Biochemist: The target is CutA, a bacterial divalent-cation tolerance protein: MAKKITIDTKTKYQLVLCTCPDEEIAINIAENIVAQRVAACVNVLPSVYSIYHWQDNVESAKETMILIKTTQEKYSALEKVISSLHPYEVPEVIALNIDNGLPEYLKWIGNSIN

The starting binder is a nanobody: QVQLVESGGGLVQAGGSLRLSCAASGFTVKNAGMRWYRQAPGKEREWVAAIKGESGKIYYADSVKGRFTISRDNAKNTVYLQMNSLKPEDTAVYYCNVVIELTPRRVDEYWGQGTQVTVSA

A model of the two together, with the target as the first chain:
């Protein structure tokens, strides 16, 4: 019989995507959410090209994206901190569940935000 | 033309109160994200409070929560920062800031000239 591999099934880990108008704002948000322990780690991607509809036109903007590692339990607190600092009226903040990861890394995420 | 003019700063003893005003022209405060920042000598500018334009939702930095209140008077096109229970560490130049959306993902940011707040022990 194959040995059952048990991961912490109580903890749902999340990758949260958020775009910012520039790198300065992105870094400020990243520092705050890590310092407040609502995120374990943030990657700052300094250049993304966003393409979207605005007033019946295709518009574009150069933005900075942040990739946030956290847990579902912390998501609401994380979103609140982002909303307080983010200059957009409706910022892009979306969470994806992490289905698998290196077990030691996932454990590190959980330990960093407790 | 967007302009922000702060007023109401001054010297006050610890425990006192001040109300800062930010008179806006060239846009309607009800439709824009309005923010207060401060900068103490030798320190980086730090965020203090915000009010979102569309939703009107209000946020505060932890260091001022419960002591400061941001509000707006749409008829006067003015944003206020009521500062109570002032401490010497609140000493700074206070700046009004507006974020105006060009699109949901493109913004322009404008700053006032600042008003000095000095809190003596």
């Amino acid at each position: 019989m194959a040995k059952k591999i048990t991961i912490d099934t109580k903890t749902k880990y999340q990758l949260v995507l958020c775009t910012c108008p520039d790198e300065e704002i992105a870094i400020n948000i990243a520092e705050n959410i890590v310092a407040q322990r609502v995120a374990a780690c943030v990657n700052v991607l300094p250049s993304v090209y966003s393409i979207y509809h605005w007033q019946d036109n295709v518009e574009s903007a150069k933005e900075t994206m942040i990739l946030i590692k956290t847990t579902q339990e912390k998501y609401s607190a994380l979103e609140k901190v982002i909303s307080s600092l983010h200059p957009y009226e409706v910022p892009e903040v979306i969470a994806l569940n992490i289905d698998n990861g290196l077990p030691e890394y996932l454990k590190w995420i959980g330990n960093s935000i407790n | 033309q967007v302009q922000l003019v702060e007023s109401g700063g001054g010297l006050v003893q610890a425990g006192g109160s001040l109300r800062l005003s930010c008179a806006a022209s060239g846009f309607t405060v009800k439709n824009a994200g309005m923010r207060w920042y401060r900068q103490a000598p030798g320190k980086e500018r730090e965020w203090v409070a915000a009010i979102k334009g569309e939703s009107g939702k209000i946020y505060y930095a932890d260091s001022v929560k419960g002591r400061f209140t941001i509000s707006r008077d749409n008829a006067k096109n003015t944003v206020y920062l009521q500062m109570n229970s002032l401490k010497p560490e609140d000493t700074a130049v206070y700046y009004c800031n507006v974020v105006i959306e060009l699109t949901p993902r493109r913004v322009d940011e404008y700053w006032g000239q600042g008003t000095q707040v000095t809190v003596s022990a």

Where does it sit?

Structural biologist: Across the target's helix residues S83 to L85, the following loop through P87, Y88 and E89, and strands carrying Y52, W54 and E63. Numbering is sequential along each chain, not an antibody scheme. All structures and binding outcomes here are computed, not measured.

Biochemist: In the binder's CDR1, A32 grazes target E89, and R35 grazes target L85 and P87. Is binding lower or higher after A32N with R35L?

Structural biologist: Much lower, by prediction. L35 rests against target Y88, but the pose shifts and binder E101 loses its contacts with target E89. Either mutation could be responsible.

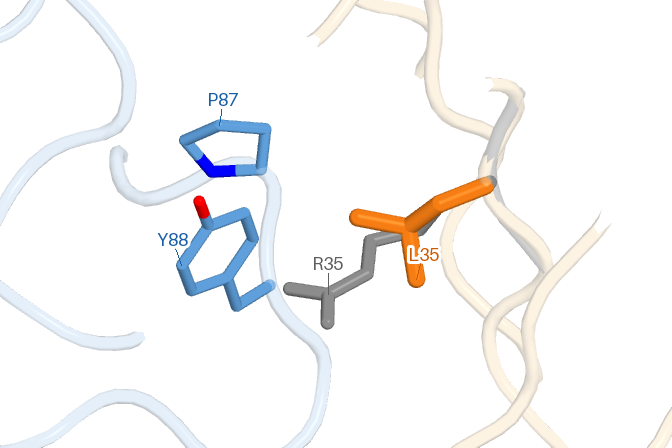
R35L beside target P87 and Y88, with the parent laid onto the new pose, the old side chain gray, the new orange and target residues blue. These views use one predicted model apiece and draw its polar contacts as dashes; the text counts only contacts that most of the models share.

Biochemist: G33 in CDR1 brushes target E89, while G53 in CDR2 and E101 in CDR3 hydrogen-bond to it. Should a variant with G33K, G53W and E101Y keep, gain or lose binding?

Structural biologist: It is expected to lose a great deal. No reliable pose emerges; three larger side chains may crowd E89.

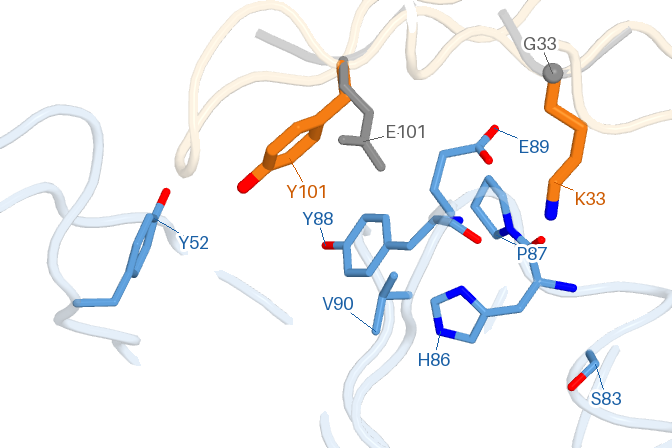
E101Y and G33K laid onto the parent's pose, near target Y52, Y88 and E89.

Biochemist: E54 in CDR2 hydrogen-bonds through its backbone to target E89. R105 in CDR3 forms salt bridges with target E63 and E92, hydrogen-bonds to T19 and Y88, and lies against S50 and Y52. Will E54R with R105S engage the target more strongly?

Structural biologist: No, far less strongly in the prediction, with no dependable pose. Serine cannot replace those salt bridges, a plausible cause, though E54R may contribute.

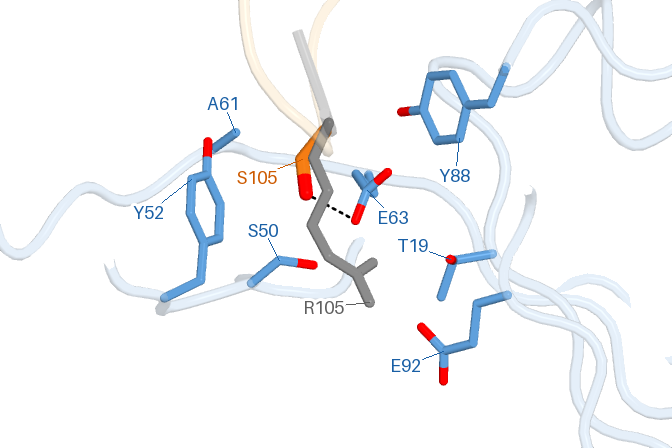
R105S with target T19, Y52, E63 and E92.

Biochemist: Back to the light CDR1 contacts with target E89, L85 and P87: does binding rise or fall with A32M and R35V?

Structural biologist: Predicted binding falls sharply. Neither new residue holds a contact, and binder E101 again lets go of target E89. The original pair may help position the neighboring loops.

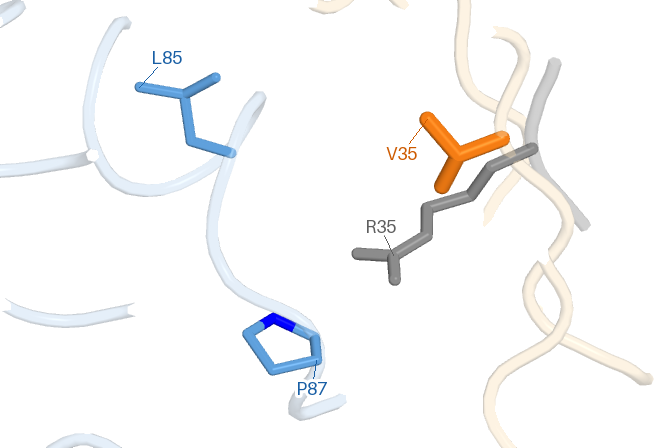
R35V with target L85 and P87.

Biochemist: In CDR2, G53 bonds to target E89 and Y59 leans on target S83 and S84. What is expected of G53R with Y59V: binding kept, gained or lost?

Structural biologist: A loss is predicted. R53 keeps the backbone bond and packs against E89, but V59 seems too short to reach the helix. Binder K52 loses its bond to target Y88, and binder E101 its E89 contacts.

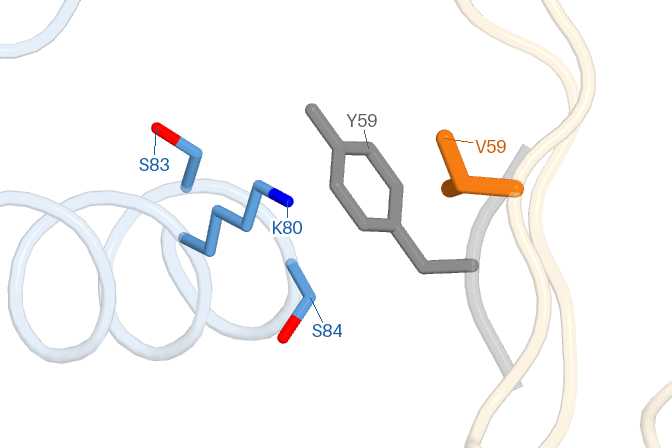
Y59V with target K80, S83 and S84.

Biochemist: Binder R35 skims target L85 and P87, while CDR3's P104 and R106 rest on target W54 and A61, respectively. Will R35G, P104S and R106L strengthen binding?

Structural biologist: No, computed binding is far weaker, and the placement is uncertain. Adding glycine and removing proline may loosen the loops.

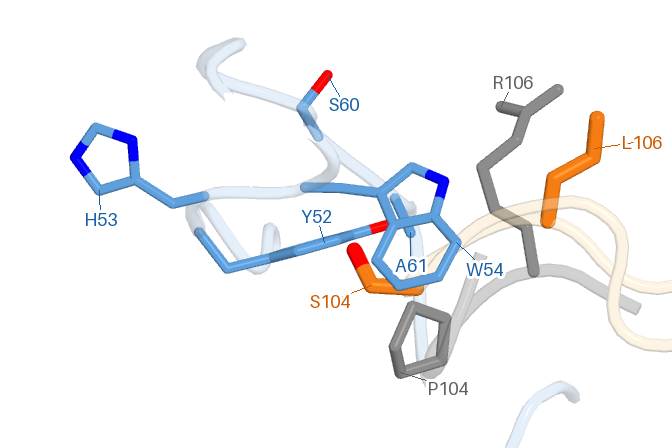
R106L and P104S laid onto the parent's pose, near target W54, S60 and A61.

Biochemist: R105P alone replaces the arginine bridging target E63 and E92. Lower or higher?

Structural biologist: Predicted binding is much lower, without a credible pose. Proline removes the charge and reach and constrains the backbone, any of which could matter.

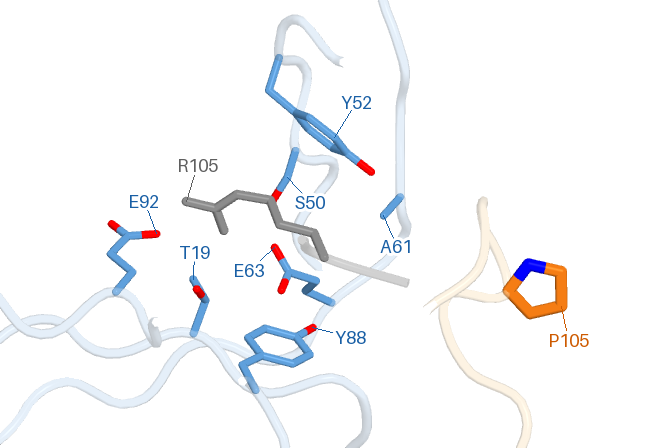
R105P laid onto the parent's pose, among target T19, Y52, E63 and E92.

Biochemist: Binder E54 bonds through its backbone to target E89, with their negative charges close together. Does E54I keep, gain or lose binding?

Structural biologist: It is predicted to gain, and becomes the parent. I54 keeps the bond and packs against E89. Binder S55 adds backbone and side-chain hydrogen bonds to E89, while binder E101 stops packing there. Relief of charge repulsion is the likely reason.

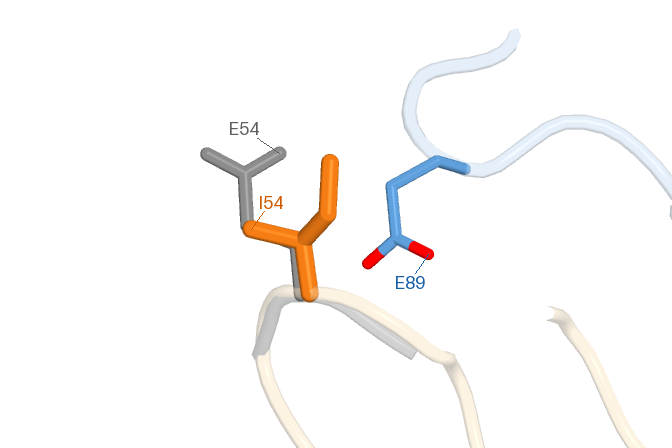
E54I beside target E89.

Biochemist: In this parent, G53 and S55 bond to target E89, and R106 makes a salt bridge with target E59 and a hydrogen bond to the S60 backbone. Will G53P, S55R and R106S tighten the hold?

Structural biologist: No, the modelled hold is much weaker, with no trustworthy pose. Proline lacks a backbone hydrogen to donate, and serine cannot form the salt bridge, so both loops may suffer.

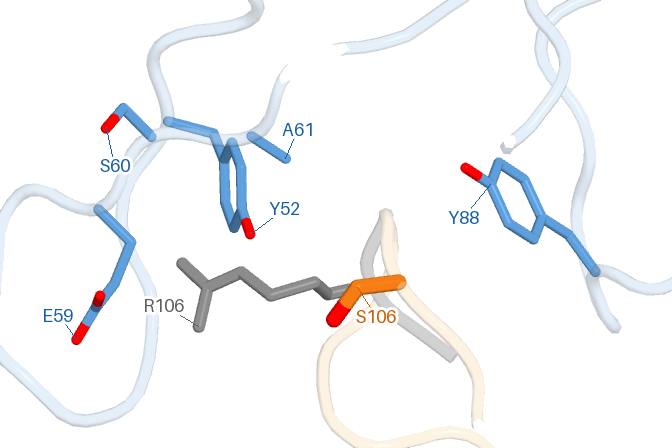
R106S with target E59, S60 and A61.

Biochemist: Binder S55 and E101 bond to target E89, and R105 pairs with target E63 and E92. Is binding lower or higher after S55G, E101K and R105Q?

Structural biologist: Far lower, as computed, and the pose is unresolved. Losing the serine hydroxyl and the arginine's charge could explain it, but the effects cannot be separated.

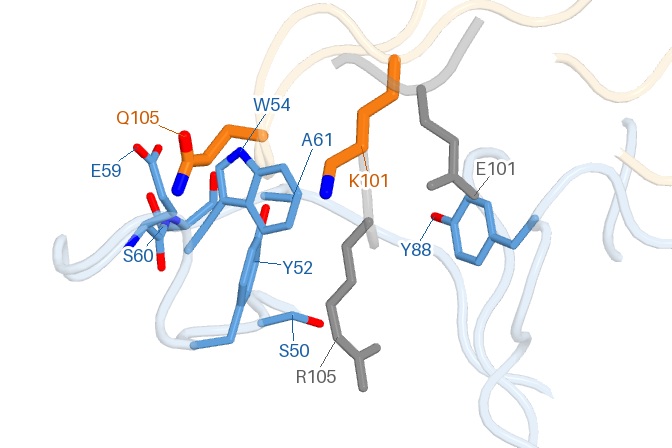
R105Q and E101K laid onto the parent's pose, near target Y52, W54 and Y88.

Biochemist: In CDR3, V99 touches target P87, and V107 touches target P21 and Y88. Should V99I with V107I keep, gain or lose binding?

Structural biologist: A gain is expected, and both join E54I in the parent. I99 stays on P87, I107 reaches P87 as well as P21 and Y88, and binder R105 now packs against Y88. The extra carbons probably fill space around these rings.

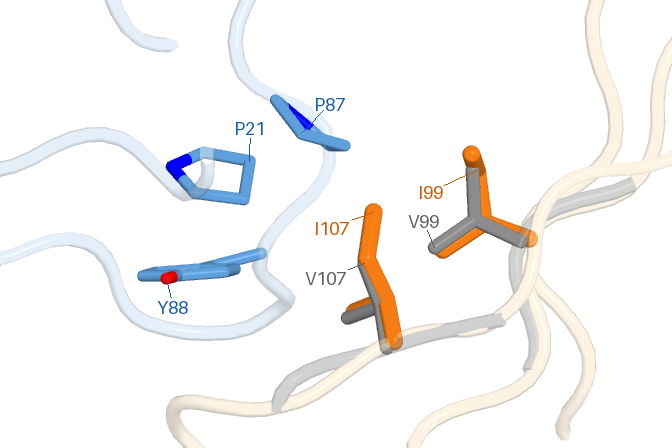
V107I and V99I with target P21, P87 and Y88.

Biochemist: K30 in CDR1 has no lasting target contact. Will K30S engage the target more strongly?

Structural biologist: No, about as strongly by prediction, so the parent stays. Serine makes no stable contact either.

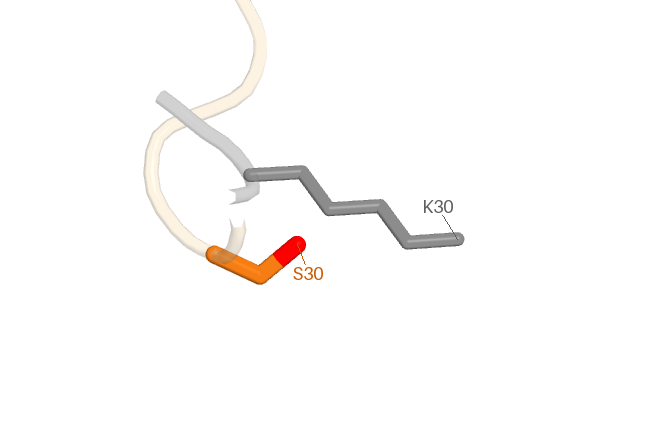
K30S, with no target residue near enough to draw.

Biochemist: K52 in CDR2 hydrogen-bonds to the backbones of target S83, H86 and Y88. In CDR3, P104 rests on target W54 and E109 grazes target I25. Does binding rise or fall with K52P, P104R and E109K?

Structural biologist: It falls steeply in the prediction, leaving no reliable pose. The loss of lysine's bonds is one suspect.

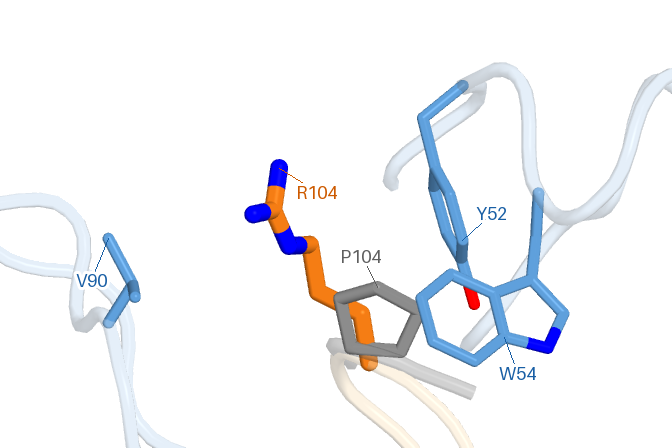
P104R with target Y52, W54 and V90.

Biochemist: And K52N alone, changing the partner of those same backbone groups: keep, gain or lose?

Structural biologist: A large loss is predicted. N52 only brushes target E89. Lysine's long, positive side chain probably suits the carbonyls at the helix end, which asparagine cannot reach.

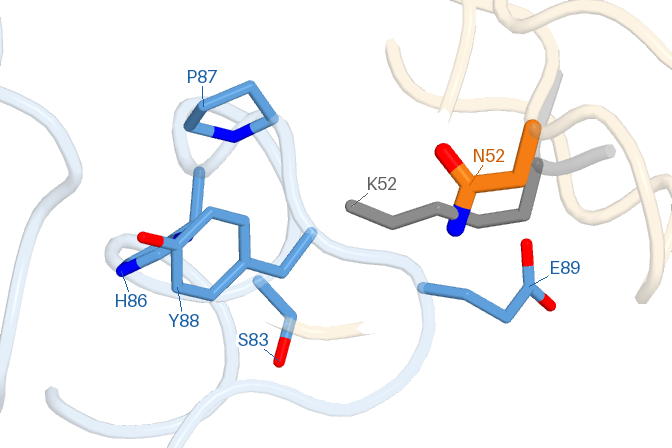
K52N with target S83, H86, Y88 and E89.

Biochemist: K30 and M34 in CDR1 hold no target contact, and binder E109 skims target I25. Will K30S, M34A and E109M bind more strongly?

Structural biologist: Yes, by prediction, and all three are carried forward. M109 packs against target P87, S30 and A34 make no stable contact, and binder E101 loses its bond to target E89. K30S alone changed little, so the new nonpolar contact is a plausible cause, though M34A could act indirectly.

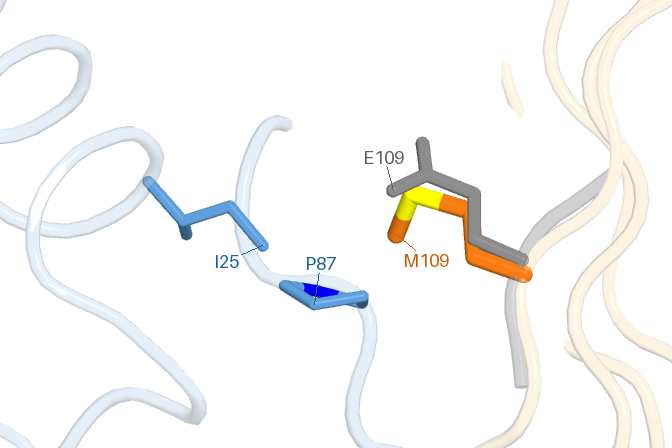
E109M with target I25 and P87.

Biochemist: T103 in CDR3 hydrogen-bonds to target Y52 and lies against it and W54. Lower or higher after T103M?

Structural biologist: Neither; predicted binding is essentially the same, and the parent keeps T103. M103 touches target W54 and E59, binder P104 bonds through its backbone to Y52, and binder E101 regains its E89 bond. These may offset the lost threonine contacts.

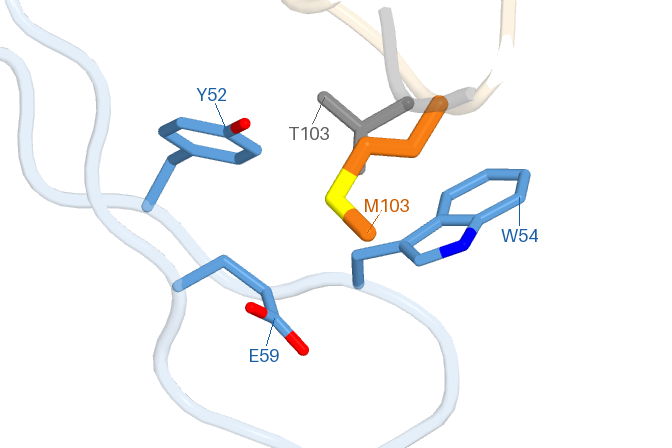
T103M with target Y52, W54 and E59.

Biochemist: Which design comes out best overall?

Structural biologist: The one carrying K30S, M34A, E54I, V99I, V107I and E109M: QVQLVESGGGLVQAGGSLRLSCAASGFTVSNAGARWYRQAPGKEREWVAAIKGISGKIYYADSVKGRFTISRDNAKNTVYLQMNSLKPEDTAVYYCNVIIELTPRRIDMYWGQGTQVTVSA

It is predicted to bind far better than the start, with a confidently modelled interface.

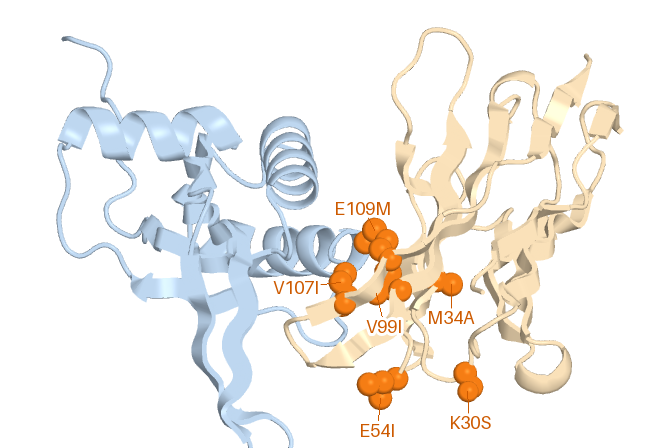
The whole final complex, with the target pale blue, the binder pale orange and the mutated side chains as orange spheres.

Biochemist: So what does this target want from a binder?

Structural biologist: The predictions favor two long, positive anchors: K52 for the target backbone at S83, H86 and Y88, and R105 for target E63 and E92. Around target E89, they favor backbone hydrogen bonds from binder positions 53 to 55, with nonpolar I54 and the hydroxyl of S55. Over target P87, they favor sizeable hydrophobic residues: I99, I107 and M109.

The binder's aromatic W47 and Y59 cover the target helix, P104 meets target W54, R106 pairs with target E59, and R35 bonds to the target's L85 backbone, although none was changed alone. Binder position 30 tolerates serine, and 103 methionine.

The predictions argue against shortening either anchor or placing an acid at 54, next to target E89. Every variant that replaces R35 or introduces a proline also fares much worse, though most carry other mutations too.